Substitutions in a nanobody against a DUF1830 protein

The site on this DUF1830 domain-containing protein from Pleurocapsales is mostly β-strand, with hydrophobic side chains lying beside charged ones. A binder has to cover the former without leaving buried charges or backbone groups unpaired. All structures here are computed, and each binding change is a model's judgment of the interface rather than a measurement.

Target: MPLNEQVVIDQTVNNMLCYYVNSTSKTQLIQVTDDLKVYWKKIVFPQQRILFEAVPEFKLEIQNNQPENIRVTKTILCQKLKVN

Starting nanobody: QVQLVQSGGGLVQAGGSLRLSCAASVRLSEIDFMGWYRQAPGKQRELVADIFMHIYEKYADSGKGRFTISRDNAKNTVYLQMNRLKPEDTAVYYCHAQAVVGHGEEAWGQGTQVTVSS

The predicted pose of the binder on its target:
Amino acid sequence: MPLNEQVVIDQTVNNMLCYYVNSTSKTQLIQVTDDLKVYWKKIVFPQQRILFEAVPEFKLEIQNNQPENIRVTKTILCQKLKVN
Amino acid sequence: QVQLVQSGGGLVQAGGSLRLSCAASVRLSEIDFMGWYRQAPGKQRELVADIFMHIYEKYADSGKGRFTISRDNAKNTVYLQMNRLKPEDTAVYYCHAQAVVGHGEEAWGQGTQVTVSS
């Protein structure tokens, strides 16, 4: 199989379908990151469910809802969110 | 891009019923999650009910047993039947759709006021 920079860099062969639910009573701001960059952010309301694609090594980070002092309160390896 | 147009809602006495409608600009088969959220004054928006993959229904505890989500594929429309309404159900109700995996493209309806008088 020939390799090119986009196929190798993209890691599309490792993409997986992930599922996340905000099981808390508070609105969450989440982001998916590989520690080098943030791929996307989303507001997730209480009990809202989302589907997204990620590489197993990506992390889903949950931030506090305090815009003056943003901090990550929980980190989940996307591999743990894979749909079986 | 998906557009959602809501109809229904209004003022109803406690114990009464309402049916909310939400028409999508695409076929429902192209939507992975479709359902209803609500937001009361001073409260956060919260899930009421949704349908995942066209068959898996989920209901929030606050409306379980009283609310029923359904759909009409021919009309590209999802409904929320609300029975035995309580004043606590007073809120703006929003239709929501999430289509096509990737970044989780989503759309929200314009909102419909539901007011339940005692």
């Amino acid at each position: 199989m020939p390799l090119n920079e986009q196929v190798v860099i993209d890691q599309t062969v490792n993409n997986m379908l992930c599922y996340y639910v905000n099981s808390t009573s508070k609105t969450q701001l989440i982001q998916v990151t590989d520690d080098l960059k943030v791929y996307w952010k989303k507001i997730v309301f209480p009990q809202q469910r989302i589907l997204f694609e990620a590489v197993p090594e990506f992390k889903l980070e949950i931030q506090n809802n305090q815009p003056e002092n943003i901090r990550v309160t929980k980190t989940i390896l996307c591999q743990k969110l894979k749909v079986n | 891009q998906v557009q959602l147009v809501q109809s229904g809602g209004g003022l109803v006495q406690a114990g009464g019923s309402l049916r909310l409608s939400c028409a999508a600009s695409v076929r429902l088969s192209e939507i992975d999650f479709m359902g209803w959220y609500r937001q009361a004054p001073g409260k956060q928006r919260e899930l009421v009910a949704d349908i995942f993959m066209h068959i898996y229904e989920k209901y929030a505890d606050s409306g379980k047993g009283r609310f029923t989500i359904s759909r009409d594929n021919a009309k590209n429309t999802v409904y929320l039947q609300m029975n035995r309404l309580k004043p606590e159900d007073t809120a703006v109700y929003y239709c929501h759709a999430q289509a096509v995996v990737g970044h989780g493209e989503e759309a929200w309806g314009q909102g419909t006021q539901v007011t339940v008088s005692s």

Numbering is sequential along each chain, not by an antibody scheme. Substitutions are always in the binder, and each mutant is built on and compared with the incumbent, the best design so far.

Predicted affinity for D50K/F52L goes down. In CDR2, D50 forms a salt bridge with target R49, and F52 rests on target L51. The mutant has no reliable pose. Lysine facing arginine plausibly repels, though the smaller leucine may also cost packing.

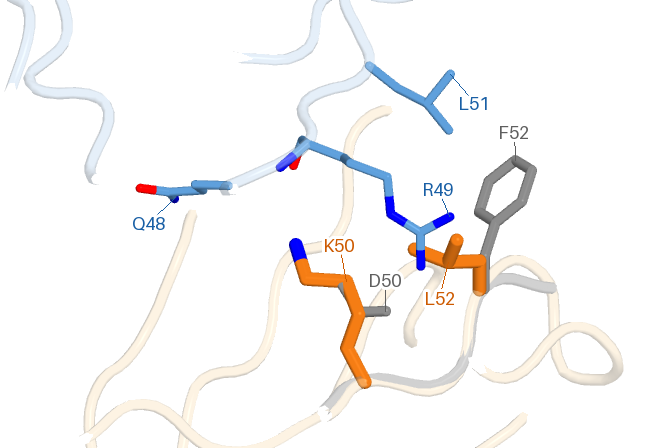
D50K/F52L overlaid on the earlier pose near target Q48, R49 and L51, with old side chains gray, new ones orange and the target blue. Each close-up shows one of several predicted models, with close polar atoms joined by dashes; only those that persist from model to model count as bonds in the text.

Following F33V/F52G, the target is predicted to be bound less well. F33 in CDR1 covers target Y19, R49, I50 and L51. Removing both rings probably leaves this patch underfilled, and the model cannot place the mutant confidently.

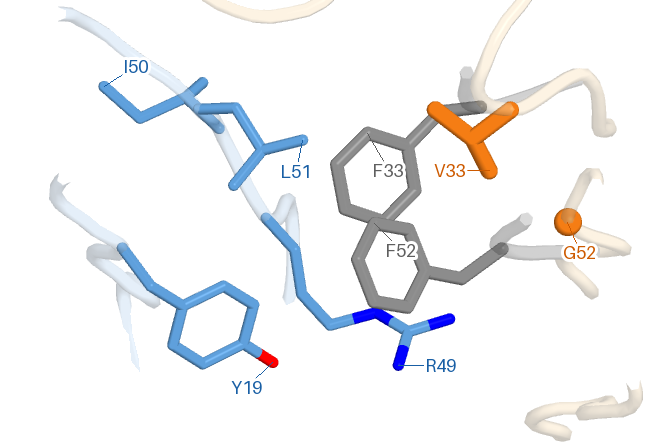
F33V/F52G overlaid on the earlier pose near target Y19, R49, I50 and L51.

For Y56N/K58D/H96Y/E106M, the model expects binding to fall. Binder K58 lies against target R49 despite their like charges, while the other three only graze target R49, Q48 or K42. No dependable pose emerges, and the old contacts do not explain the loss.

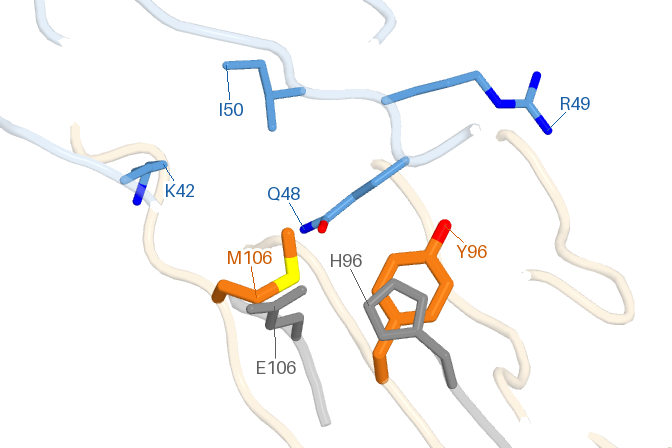
E106M and H96Y near target K42, Q48, R49 and I50.

F33Y/G102A comes back about level in predicted affinity, so the incumbent stays. Y33 keeps only target R49 among the phenylalanine's partners, and A102 in CDR3 loses a faint touch on target E53. The original ring's broad coverage seems dispensable.

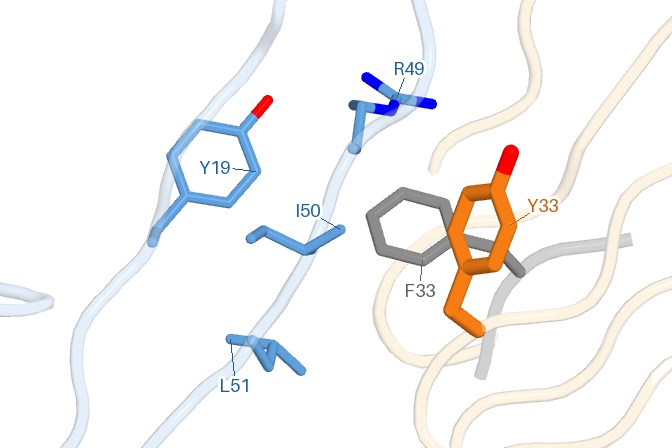
F33Y near target Y19, R49, I50 and L51.

Following F33M/H103R, the modelled complex shows improved binding, and this becomes the incumbent. H103 has no steady partner, whereas R103 packs against target E53 and forms a salt bridge with it. M33 lies on target R49 and I50, and binder F52 gains contact with R49. The charge pair is a plausible cause, but is not isolated.

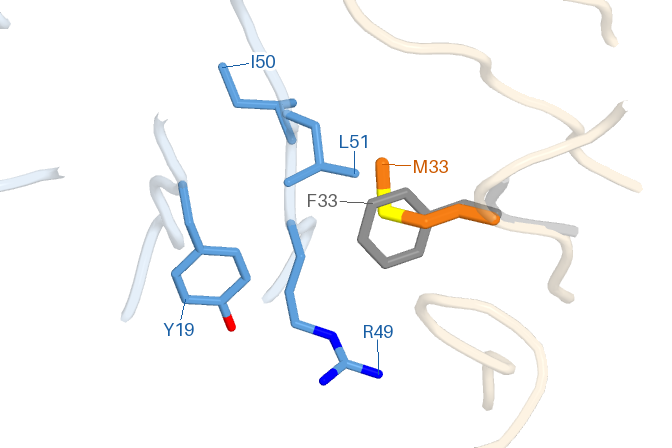
F33M near target Y19, R49, I50 and L51.

Predicted affinity for F52E/K58S drops sharply. Binder F52 now spans target Y19, R49 and L51, and K58 hydrogen-bonds to target Q47. The mutant finds no convincing pose, perhaps because it forfeits those bonds and puts a charge on a largely hydrophobic patch.

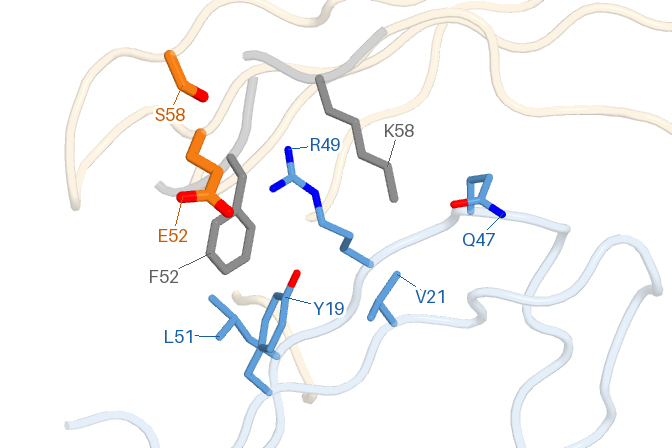
F52E/K58S overlaid on the earlier pose near target Y19, Q47, R49 and L51.

With D50T/R103K, the target is expected to be bound far less well, with no secure pose. Both salt bridges, to target R49 and E53, are at stake. Threonine has no charge, and lysine keeps the charge but lacks arginine's broad hydrogen-bonding head.

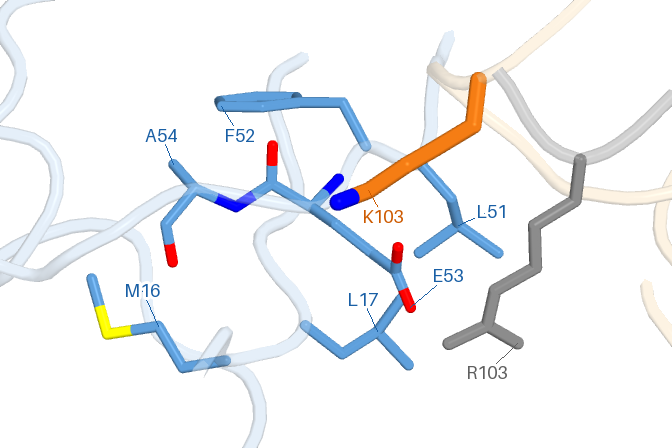
R103K overlaid on the earlier pose near target L51, F52, E53 and A54.

For V101L/R103N, the model expects a steep fall in binding and settles on no pose. V101 sits on target W40 and F52 and pairs its backbone with target L51. Leucine may fit poorly there, and neutral asparagine cannot preserve the salt bridge to target E53.

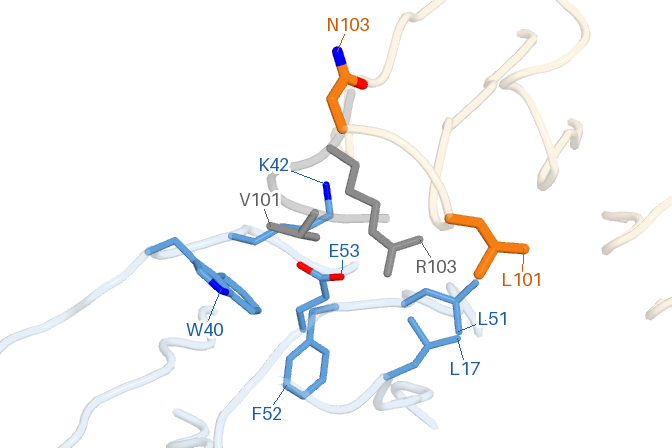
V101L/R103N overlaid on the earlier pose near target W40, L51, F52 and E53.

M33I/Q98N/V101S/G102M registers a large predicted gain and becomes the incumbent. I33 adds target L51 to its packing. N98 hydrogen-bonds to the L51 backbone where Q98 bonded to target Q48, which binder H96 now takes up. Position 101 moves its backbone pairing from target L51 to E53. M102, replacing a glycine with no steady partner, lies on target E53, A54 and F58, and its backbone bonds to target W40. Binder V100 gains target E53, and the G104 backbone bonds to target K42. CDR3 seems to reseat along the strand, with no single substitution creditable.

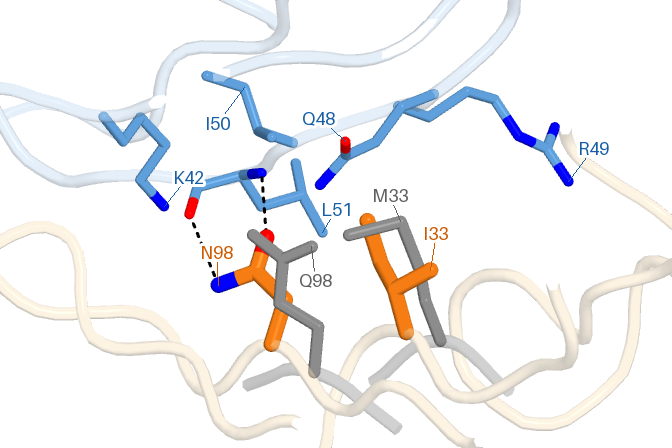
M33I and Q98N near target K42, Q48, R49, I50 and L51.

Following F52N/S101I/M102R/G104K, the computed complex shows severely impaired binding and an uncertain pose. The mutant removes the ring over target L51 and alters three CDR3 residues whose backbones bond to the target. Lysine beside target K42 may add repulsion.

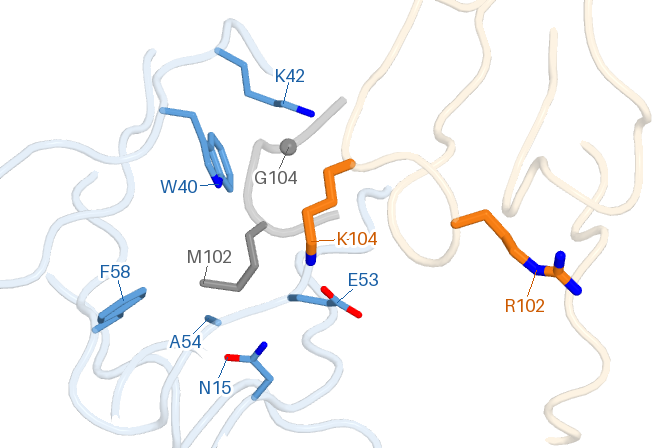
G104K and M102R overlaid on the earlier pose near target W40, K42, E53 and F58.

Predicted affinity for V100Y/R103M goes far down, leaving no trustworthy pose. V100 nestles among target L17, L51, F52 and E53, where tyrosine is probably too large. R103 by now only brushes target W40, though it could matter in ways its contacts do not show.

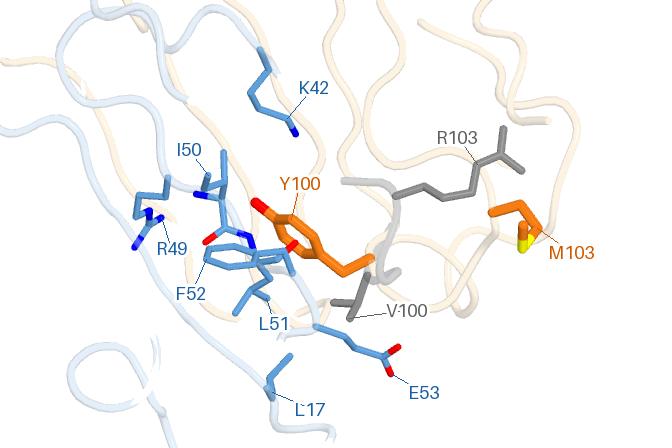
V100Y/R103M overlaid on the earlier pose near target L17, L51, F52 and E53.

Following D50E/R103L, the target is predicted to be bound much more weakly, and placement is unreliable. Glutamate keeps the charge opposite target R49, but its extra carbon may spoil the salt bridge geometry. Losing R103 could also be responsible.

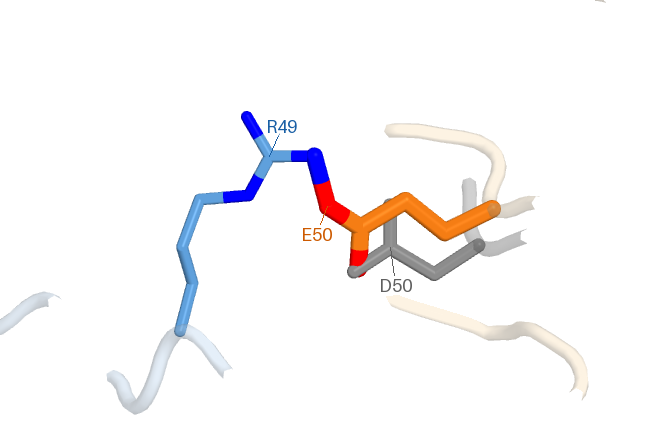
D50E near target R49.

For D32Y/M53I/R103G/E106R, the model expects binding to fall heavily and offers no firm pose. Binder M53 rests on target L51, which D32 skims, and E106 forms a salt bridge with target K42. Reversing that charge is one likely cost among several.

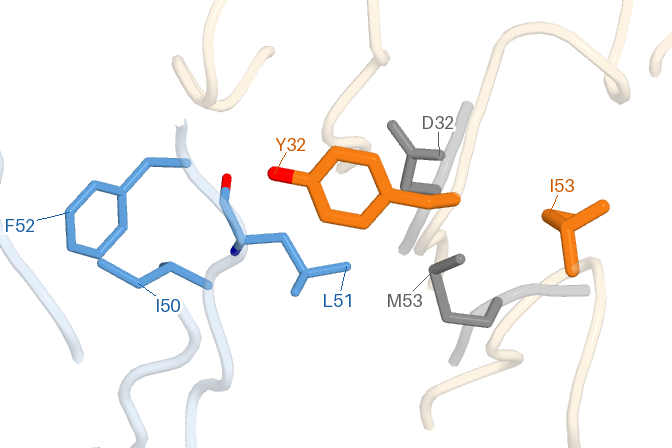
D32Y and M53I overlaid on the earlier pose near target I50, L51 and F52.

N98E/V100L registers a large predicted loss. E98 gains a salt bridge with target K42 and packs against target I50, but gives up the hydrogen bond to the L51 backbone. L100 loses target E53, and framework Q44 loses its bond to the target S25 backbone. Close fit along the strand apparently outweighs an extra charge pair.

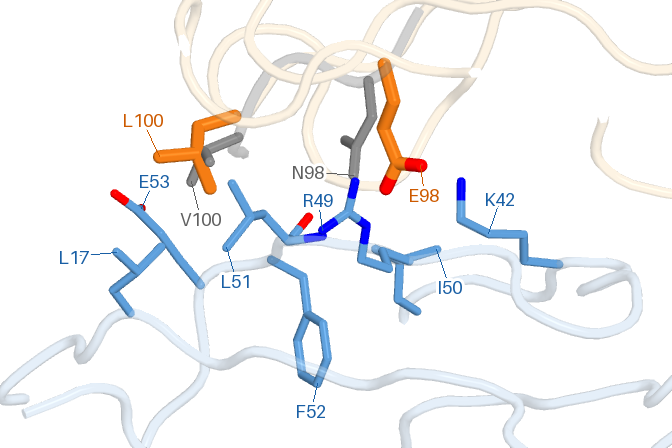
N98E/V100L near target L17, K42, I50, L51 and E53.

Following K58N/G104A, the modelled complex shows better binding, making this the incumbent. N58 still lies against target R49, without lysine's like charge. A104 retains the backbone bond to target K42 and adds packing on W40 and K42. Relieved repulsion, the added methyl group, or both may help.

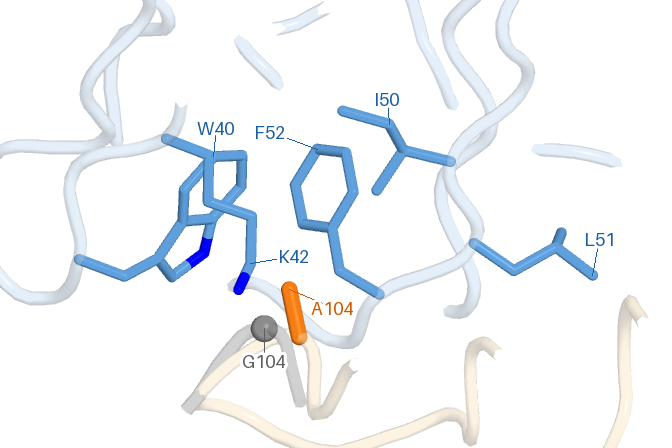
G104A near target W40, K42, I50, L51 and F52.

Predicted affinity for D32A/M53S decreases. A32 skims target L51 much as aspartate does, but S53 loses the methionine's packing on it, and N58 leaves target R49. Reduced hydrophobic cover is the likelier explanation.

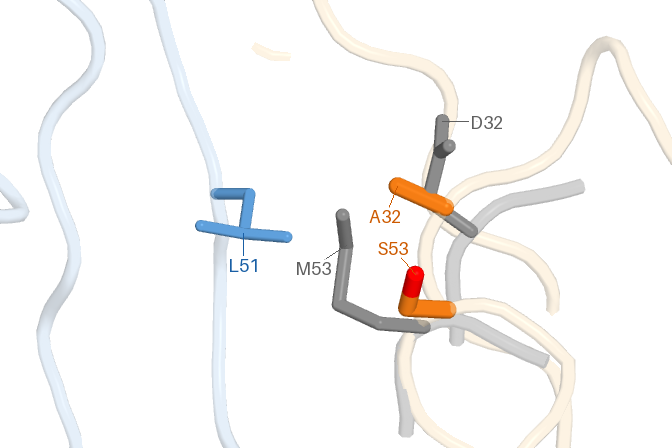
D32A/M53S near target L51.

With I33R/F52L/N98Q/R103L, the target is expected to be bound far worse, with no credible pose. Arginine replaces an isoleucine lying on target R49, inviting repulsion. The ring over target Y19 and L51 goes too, and a longer amide may misplace the bond to the L51 backbone.

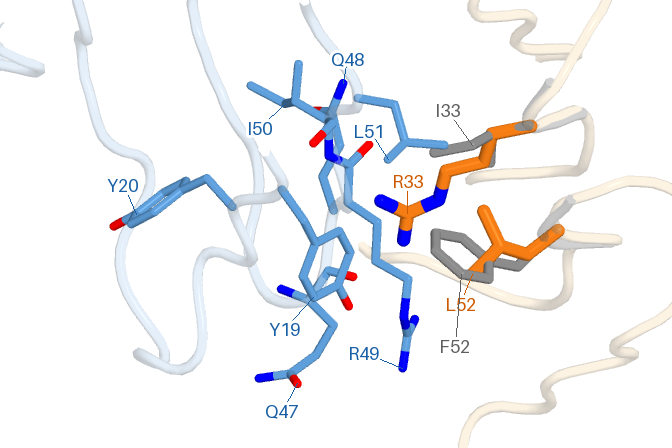
F52L and I33R overlaid on the earlier pose near target Y19, R49, I50 and L51.

The best design carries F33I/K58N/Q98N/V101S/G102M/H103R/G104A. Its interface is confidently modelled, and its predicted binding is far better than the start's.

Final nanobody: QVQLVQSGGGLVQAGGSLRLSCAASVRLSEIDIMGWYRQAPGKQRELVADIFMHIYENYADSGKGRFTISRDNAKNTVYLQMNRLKPEDTAVYYCHANAVSMRAEEAWGQGTQVTVSS

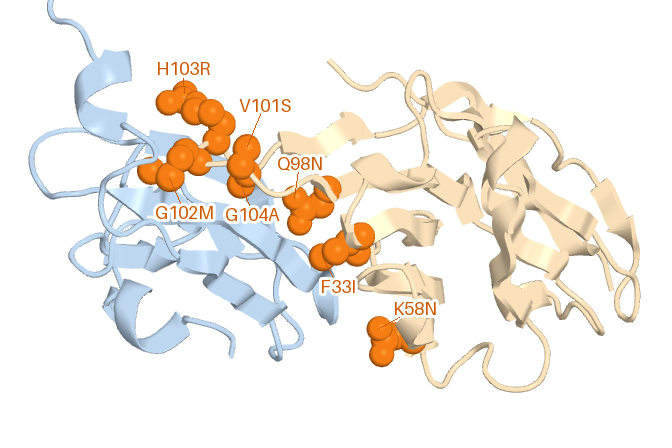
The final complex, with the target pale blue, the binder pale orange and side chains that differ from the start as orange spheres.

The predictions favor a binder that follows the target strand from Q47 to E53, although substitutions made in groups leave each preference an inference. Target L51 and its neighbors suit hydrophobic cover from binder I33, F52, M53 and a compact V100. Target R49 suits aspartate at binder position 50 and a neutral residue at 58. In CDR3, the short amide of N98 and the backbone of S101 bond to the target backbone, M102 reaches target I9, E53 and F58, A104 fits against target W40 and K42, and E106 pairs with K42. Framework Y37, Q44, R45, L47 and W108 extend the interface, untested by substitution.

The model argues against positive charge facing target R49 or K42, larger side chains at binder position 100, and a small polar one at 53. Binder D50, F52 and R103 are safest kept, since every mutant replacing one is predicted to bind worse, even though R103 ends with little direct contact.